Antibody designs against a rice RING-type E3 ubiquitin transferase

A lone tryptophan sits on a helix beside cysteine-rich loops and several acidic residues in the target, a RING-type E3 ubiquitin transferase from rice (Oryza).

Target sequence: MGVARLDADDAYRDGGFGAVPATSEAIAGLREARLDDEAMIREEECAVCMEDFEAGDKLRAMPCSHCFHERCIFDWLRVSGICPLCRHRLPTEQS

Starting antibody Fv: VH: EVQLQQSGPELVKPGASVKISCKASGYTNLNKRLNWMKQSPEKSLEWIGEIRVPTGEVTDNQKFKAKATLTVDKSSSTAYMQLKSLTSEDSAVYYCARRRMDYWGQGTSVTVSS VL: DIVLTQSPASLAVSLGQRATISCRASESVEGFGFSRVQWYQQKPGQPPKVLIYANIILASGVPARFSGSGSGTDFSLNIHPVEEDDIAMYFCQQNKSGITTFGGGTKLEIK

Co-folded model of the target and the binder:
Amino acid sequence: MGVARLDADDAYRDGGFGAVPATSEAIAGLREARLDDEAMIREEECAVCMEDFEAGDKLRAMPCSHCFHERCIFDWLRVSGICPLCRHRLPTEQS
Amino acid sequence: EVQLQQSGPELVKPGASVKISCKASGYTNLNKRLNWMKQSPEKSLEWIGEIRVPTGEVTDNQKFKAKATLTVDKSSSTAYMQLKSLTSEDSAVYYCARRRMDYWGQGTSVTVSS
Amino acid sequence: DIVLTQSPASLAVSLGQRATISCRASESVEGFGFSRVQWYQQKPGQPPKVLIYANIILASGVPARFSGSGSGTDFSLNIHPVEEDDIAMYFCQQNKSGITTFGGGTKLEIK
Repeated sequence: MGVARLDADDAYRDGGFGAVPATSEAIAGLREARLDDEAMIREEECAVCMEDFEAGDKLRAMPCSHCFHERCIFDWLRVSGICPLCRHRLPTEQS
Repeated sequence: EVQLQQSGPELVKPGASVKISCKASGYTNLNKRLNWMKQSPEKSLEWIGEIRVPTGEVTDNQKFKAKATLTVDKSSSTAYMQLKSLTSEDSAVYYCARRRMDYWGQGTSVTVSS
Repeated sequence: DIVLTQSPASLAVSLGQRATISCRASESVEGFGFSRVQWYQQKPGQPPKVLIYANIILASGVPARFSGSGSGTDFSLNIHPVEEDDIAMYFCQQNKSGITTFGGGTKLEIK
């Protein structure tokens, strides 16, 4: 289990990269972005859902500056606390 | 809910061509990528290619480059796939689906027989 | 092209038990921080239905008894507990570089 009751191996045994969720605070604190407000957004699509970004979409930027649809990155970070594009790590529930 | 409506089944002779359509029903904004798949009777799925609807730009699987031509008619919100020089190996169910593949057409059965 | 090999080709499982379907890629399908691997369910006469995308994310409306896992070249779909409604074909799919390939499929039956 680990520590107290959580064993690190047990907590992350399901076999996926970044299988530890980010904290609720780190998720909620992601910077808001919009395609039509962000001239420097480099991605053409959300890496999580694979759909193109469209004007009016609500986006969030990771600290590494990669952008995603808000719902997509929130759903991802509740499962895996790393950036889908570059593996930048947010604070995770393990801590 | 978005639905992709495909044209009906085709029974054709070897050497012929067919053109399969895929039209969004209840989904009027075809500004995304559309994918085509082949499912042969032995059940294996194969990706044929993707067309970017706003531009007509195609990314295809080299295996199907001489067999299939993907196009789109923006005014009718309809994508097309033409299969040419048909042989019995082309008998399959063909699907369109958007890039995320969460919405698939109902499938179009093509049967090539002499 | 990246070849996906599913095993087993056919699987019979008792109601309430665990079904595990394996998908092995001929080369790594990891792009950046995750693997672009999807899992589909297909019932006779119907198009495939996505269950899992981005390797581990449940698609909308899919019960939590489905889960995806794995990395690199080895991926699995787990169904626990298996229900009668789960009788279907299951496919894995990858699109790491924009070129899509599918696994050969696994038929799930209830014994």

All structures and binding outcomes here are computed, not measured. HC and LC mark the binder's heavy and light chains, unprefixed residues are the target's, and numbering is sequential along each chain. The baseline is the best design so far.

Design 1. Q: HC Asn29 grazes Glu54, and LC Phe34, in CDR-L1, rests against Ala47, Trp76 and Pro84. Does HC Asn29Asp + LC Phe34Lys affect binding? A: It seems to: predicted binding weakens. No reliable pose emerges. Charge may suit that nonpolar patch poorly, but neither mutation is isolated.

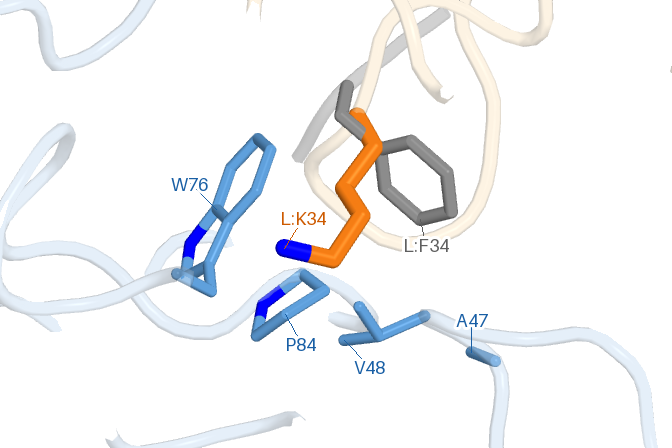
LC Phe34Lys overlaid on the earlier pose, old side chain gray and new orange, with target Ala47, Trp76 and Pro84 blue. The close-ups each come from a single predicted structure, whose polar contacts are dashed; the description keeps to bonds found in a majority of the models.

Design 2. Q: HC Thr28 makes no lasting target contact. Does HC Thr28Ser gain affinity? A: No, predicted affinity is about unchanged. Serine also stays clear, although the pose shifts and LC Phe32 leaves Leu85.

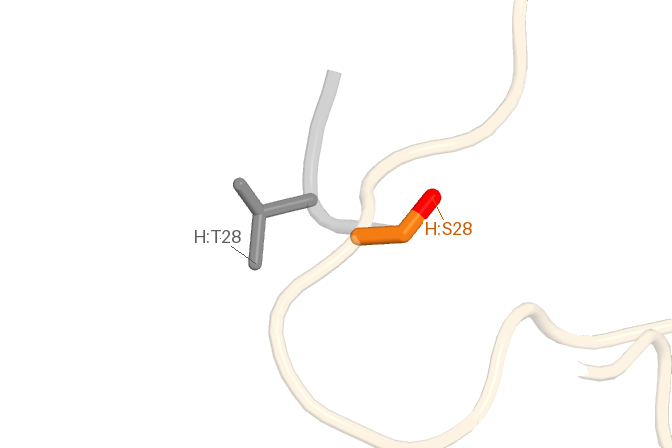
HC Thr28Ser in the new pose, with no target residue close enough to draw.

Design 3. Q: Would LC Phe34Tyr, altering the ring against Ala47, Trp76 and Pro84, outcompete the baseline? A: No, it is predicted to lose. Its placement is uncertain, but the only addition is a hydroxyl, suggesting that this patch dislikes extra polarity or bulk.

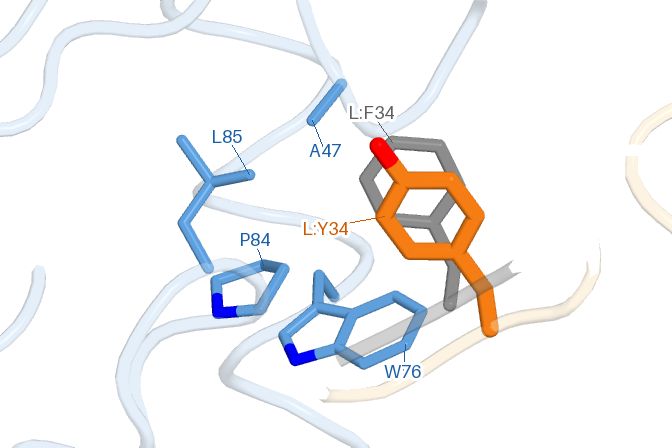
LC Phe34Tyr with Ala47, Trp76, Pro84 and Leu85.

Design 4. Q: LC Phe34 covers that same patch, and LC Gln38 brushes Met50. Is LC Phe34Arg + LC Gln38Phe tighter or looser than the baseline? A: Looser, as modelled. No dependable pose results. Charge beside Trp76 is again suspect, though either mutation could contribute.

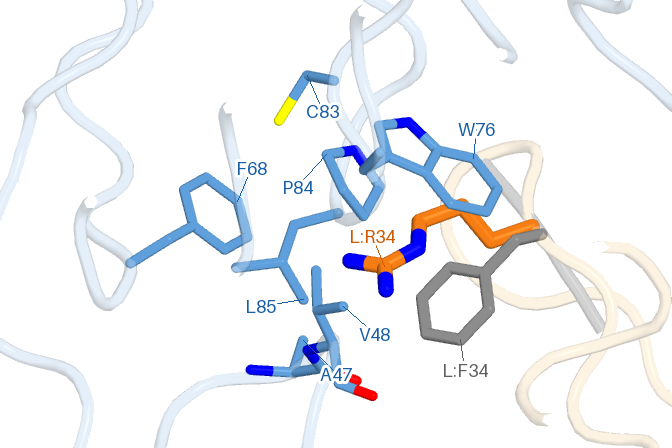
LC Phe34Arg overlaid on the earlier pose, with Ala47, Val48, Trp76 and Pro84.

Design 5. Q: HC Asn31 skims Asp52 and Glu54, LC Gly33 shares a backbone hydrogen bond with Pro84, and framework LC Tyr53 contacts Val48. What does HC Asn31Lys + LC Gly33Met + LC Tyr53Met do? A: It weakens predicted binding. The complex is too uncertain for contacts to explain why.

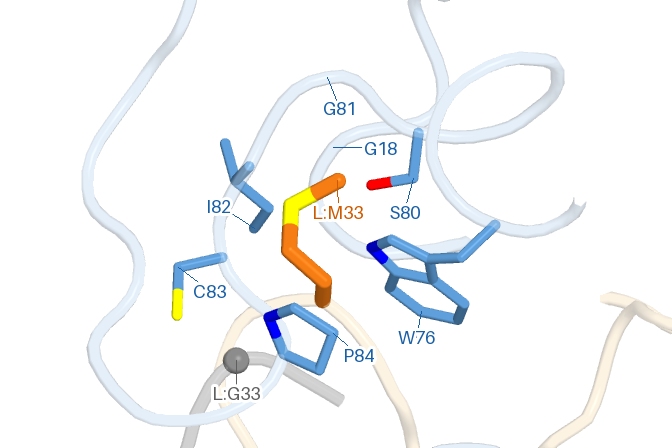
LC Gly33Met overlaid on the earlier pose, with Trp76, Ile82 and Pro84.

Design 6. Q: LC Asn95, in CDR-L3, lies against Met50. Does LC Asn95Leu affect binding? A: It doesn't appear to in the prediction. Leucine keeps that contact. LC Arg36 trades its Glu45 salt bridge for a hydrogen bond to the Ala47 backbone, and LC Phe32 loses its bond to Arg87.

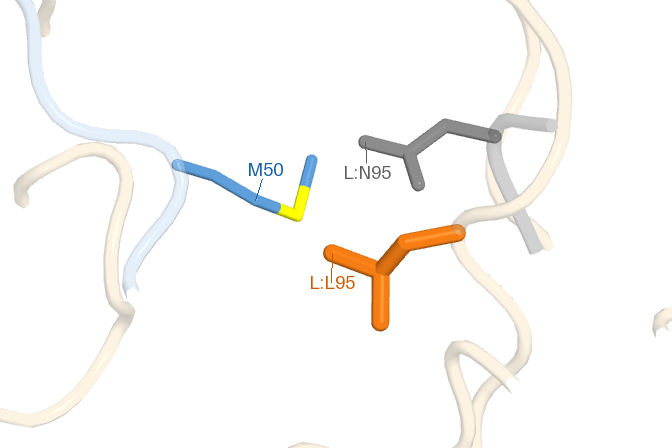
LC Asn95Leu with Met50.

Design 7. Q: Does LC Phe34Ile, replacing the ring on Ala47, Trp76 and Pro84, gain affinity? A: Yes, predicted affinity improves, making this the baseline. Isoleucine meets Val48, Trp76 and Pro84, and its backbone hydrogen-bonds to that of Pro84. A smaller nonpolar side chain probably lets the loop settle closer.

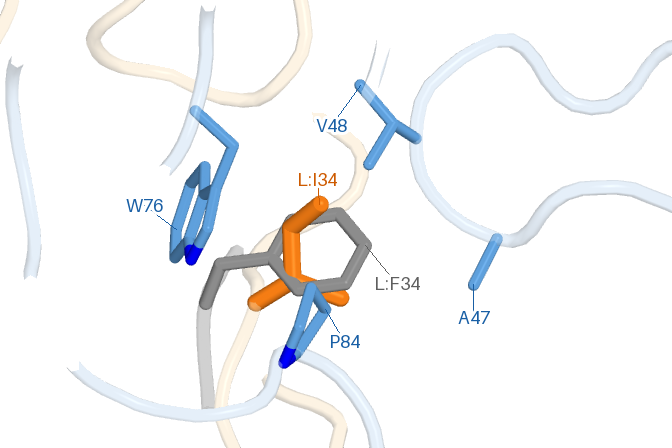
LC Phe34Ile with Ala47, Val48, Trp76 and Pro84.

Design 8. Q: In CDR-H3, HC Arg100 contacts Cys49 and Glu51 while HC Met101 has no steady partner; LC Ile57 touches Asp75 and Trp76. Would HC Arg100Gly + HC Met101Arg + LC Ile57Leu outcompete the baseline? A: Yes, it is expected to, and all three carry forward. The pose shifts, with LC Leu57 against Trp76 and Val79, HC Gly100 grazing Cys49 and Met50, and HC Arg101 near the similarly charged Arg71. Nonpolar packing on the helix may help, but credit cannot be divided.

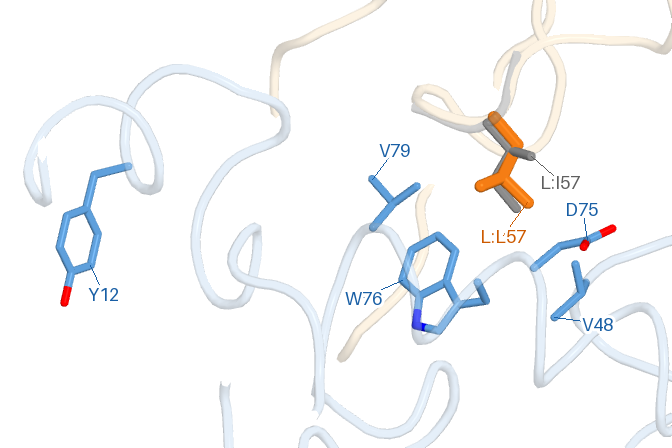
LC Ile57Leu with Asp75, Trp76 and Val79.

Design 9. Q: HC Lys32 contacts Glu51 and Glu54, LC Phe32 contacts Leu85 and Cys86, and LC Arg36 pairs with Glu45 while touching Met50. Is HC Lys32Gly + LC Phe32Lys + LC Arg36Leu tighter or looser? A: Looser, by prediction. All three replacements make only glancing contact in a shifted pose, and LC Gly33 loses its Pro84 bond. The combined losses plausibly explain it.

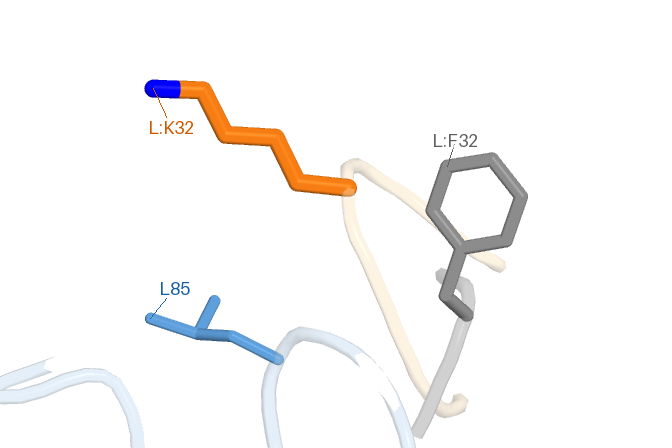
LC Phe32Lys in the new pose, with Leu85.

Design 10. Q: HC Arg98 brushes Glu51, LC Gly33 bonds to the Pro84 backbone, and LC Tyr53 skims Val48 and Asp75. What does HC Arg98Pro + LC Gly33Ile + LC Tyr53Met do? A: It weakens modelled binding. The pose moves, and LC Ile33 reaches Trp76, Ile82, Pro84 and Arg87 but loses the backbone bond. The other two disengage. Replacing glycine or adding proline may distort the loops.

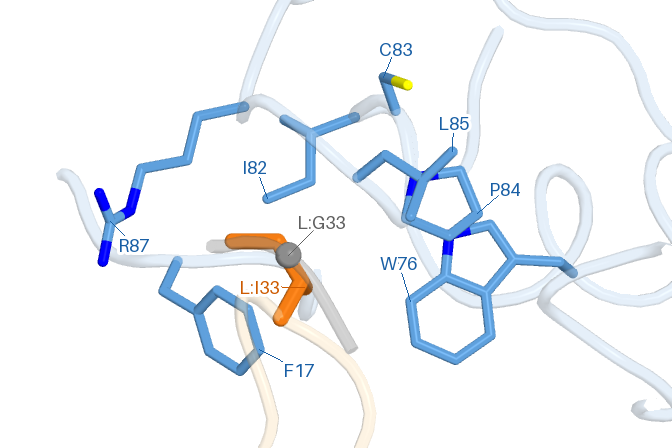
LC Gly33Ile with Trp76, Ile82, Pro84 and Arg87.

Design 11. Q: HC Arg98 grazes Glu51, HC Arg99 holds Glu45 and Met50, and LC Ile34 meets Val48, Trp76 and Pro84. Does HC Arg98Tyr + HC Arg99Ala + LC Ile34Trp affect binding? A: It seems to: predicted binding weakens greatly. HC Ala99 still touches Met50 but loses the hydrogen bond to its backbone and the Glu45 salt bridge. LC Trp34 contacts Trp76, Pro84 and Arg87 in a shifted pose lacking both Pro84 backbone bonds. Lost charge and added bulk may share the blame.

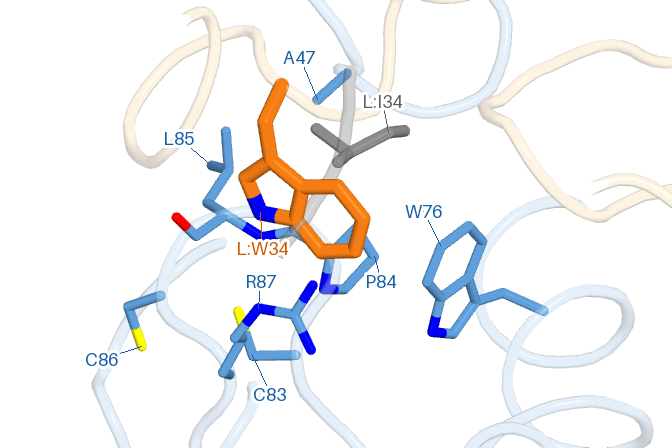
LC Ile34Trp with Trp76, Pro84 and Arg87.

Design 12. Q: HC Thr28 has no steady partner, and LC Phe32 lies on Leu85 and Cys86. Does HC Thr28Ser + LC Phe32Lys gain affinity? A: Yes, computed affinity improves, and both join the baseline. LC Lys32 touches Ala47 and Leu85 and forms a salt bridge with Glu45, though the pose shifts and both Pro84 bonds go. Lysine is the likelier contributor, since the serine remains out of contact and was neutral in design 2.

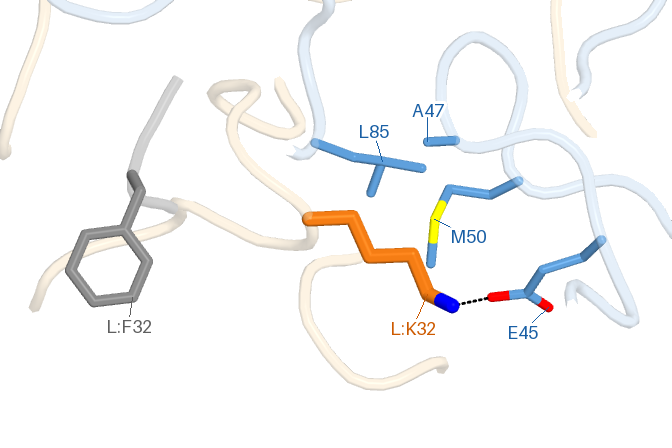
LC Phe32Lys in the new pose, with Glu45, Ala47, Met50 and Leu85.

Design 13. Q: HC Arg101 sits against another positive residue, Arg71. Would HC Arg101Glu outcompete the baseline? A: No, it is predicted to lose. Glutamate pairs with Arg71, but HC Glu1 loses its own bridge there, HC Lys32 switches from Asp57 to Glu54, and LC Lys32 loses packing against Glu45. These exchanges may outweigh the local gain.

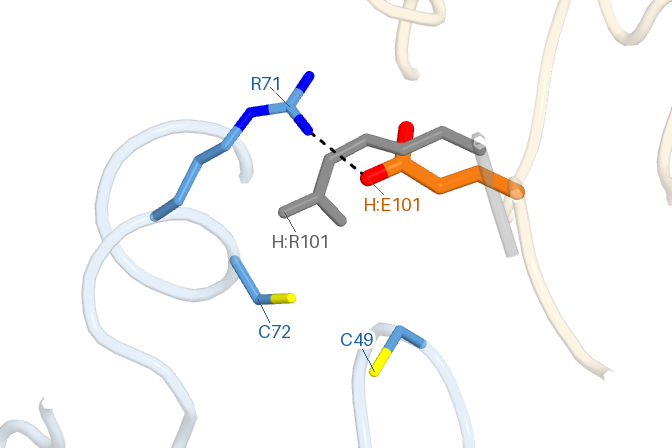
HC Arg101Glu with Cys49, Arg71 and Cys72.

Design 14. Q: LC Leu57 contacts Asp75, Trp76 and Val79. Is LC Leu57Ile tighter or looser? A: Neither; predicted affinity roughly matches the baseline. Isoleucine keeps Asp75 and Trp76 as the pose shifts. Either isomer seems adequate, which casts doubt on leucine as the cause of design 8's gain.

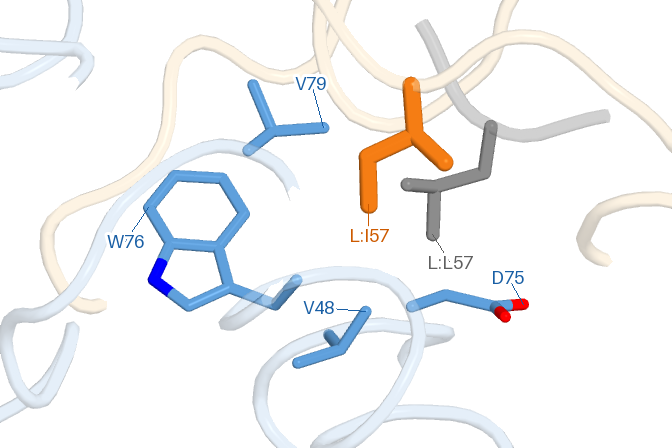
LC Leu57Ile with Val48, Asp75, Trp76 and Val79.

Design 15. Q: HC Arg101 contacts Arg71, LC Gly33 brushes Pro84, and LC Arg36 touches Met50 and hydrogen-bonds to the Ala47 and Val48 backbones. What does HC Arg101Ile + LC Gly33Glu + LC Arg36Leu do? A: It weakens computed binding. The binder shifts, LC Leu36 meets Phe17, and the other replacements hardly engage. Losing the LC Arg36 bonds is one possible cause.

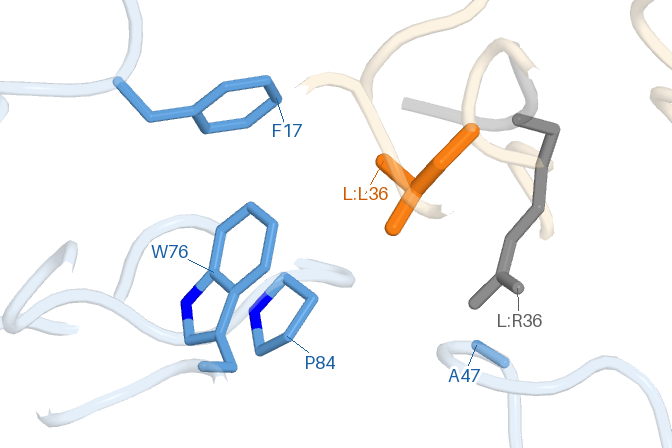
LC Arg36Leu in the new pose, with Phe17, Ala47, Trp76 and Pro84.

Design 16. Q: LC Ala54, in CDR-L2, just reaches Val48 and Trp76. Does LC Ala54Val affect binding? A: It seems to: predicted binding improves, and valine is kept. It nestles against Val48, Met50 and Trp76, probably filling a nonpolar gap. The adjusted pose sheds some HC contacts but restores both Pro84 bonds and the bridge from LC Arg36 to Glu45.

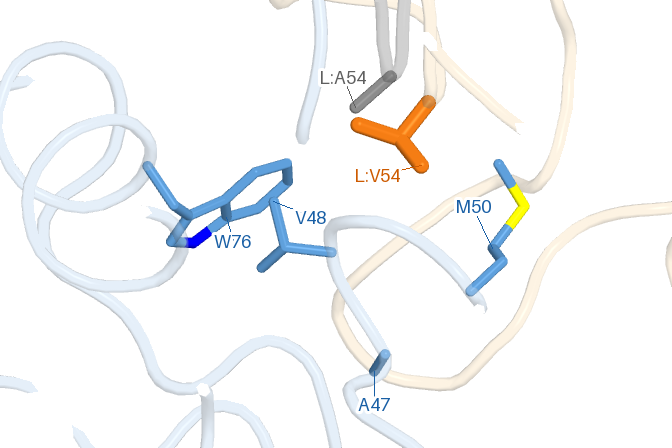
LC Ala54Val with Ala47, Val48, Met50 and Trp76.

Design 17. Q: LC Val54 contacts Val48, Met50 and Trp76. Does LC Val54Tyr gain affinity? A: No, predicted affinity falls sharply. Tyrosine touches Val48 and bonds to the Cys49 backbone, but leaves Met50 and Trp76. The pose shifts, breaking both Pro84 bonds and the bridge from HC Arg99 to Glu45. The ring is probably too large.

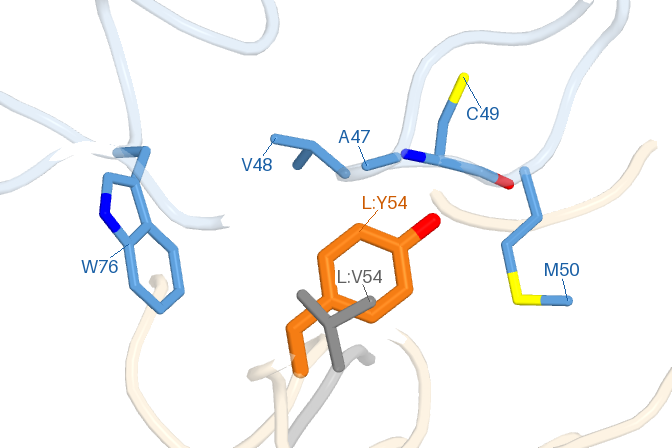
LC Val54Tyr with Val48, Cys49, Met50 and Trp76.

Design 18. Q: LC Arg36 pairs with Glu45 and lies against Met50. Would LC Arg36Leu outcompete the baseline? A: No, it is expected to lose. Leucine keeps Met50, but LC Val54 loses it. Although HC Arg33 picks up Glu45, this position seems to need polar bonding, whether a salt bridge or, as in design 6, a hydrogen bond.

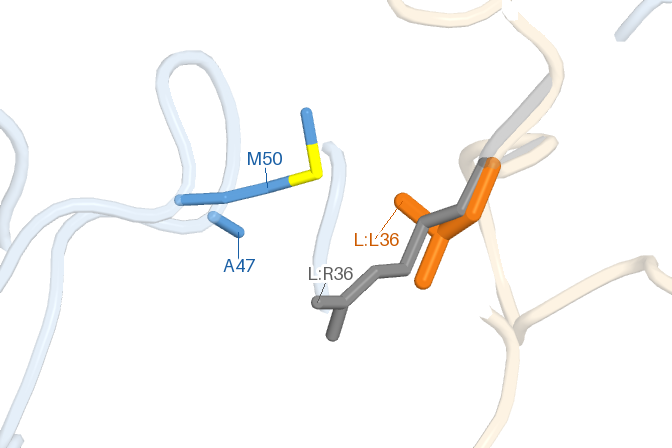
LC Arg36Leu in the new pose, with Ala47 and Met50.

Design 16 is the best overall, with a confidently modelled interface and far better predicted binding than the start. It carries HC Thr28Ser + HC Arg100Gly + HC Met101Arg + LC Phe32Lys + LC Phe34Ile + LC Ala54Val + LC Ile57Leu.

Final sequence: VH: EVQLQQSGPELVKPGASVKISCKASGYSNLNKRLNWMKQSPEKSLEWIGEIRVPTGEVTDNQKFKAKATLTVDKSSSTAYMQLKSLTSEDSAVYYCARRGRDYWGQGTSVTVSS VL: DIVLTQSPASLAVSLGQRATISCRASESVEGKGISRVQWYQQKPGQPPKVLIYVNILLASGVPARFSGSGSGTDFSLNIHPVEEDDIAMYFCQQNKSGITTFGGGTKLEIK

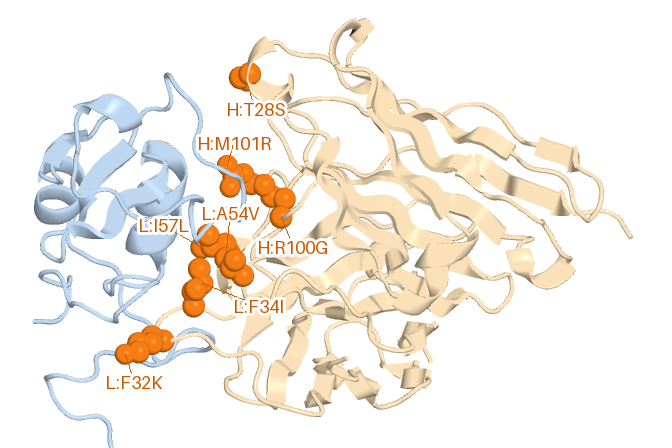
The final complex, target pale blue and binder pale orange, with side chains that differ from the start as orange spheres.

The predictions favor medium-sized aliphatic side chains on the surface formed by Val48, Met50, Trp76, Val79 and Pro84. LC Ile34 and LC Val54 have the clearest support, joined by LC Ile56 and either leucine or isoleucine at LC 57. LC Gly33 and LC Ile34 add backbone bonds to Pro84.

They also favor positive partners for the acidic loop: HC Arg99 and LC Arg36 for Glu45, and HC Arg33 and HC Arg52 for Asp52. LC Lys32 appears useful, though it ends up contacting Cys86 and Arg87 instead of Glu45.

They disfavor tyrosine at LC 34 or LC 54, leucine at LC 36, and glutamate at HC 101 despite its salt bridge. Charge or tryptophan at LC 34, and replacing LC Gly33 or HC Arg99, also look risky, though those mutations appear only in combinations.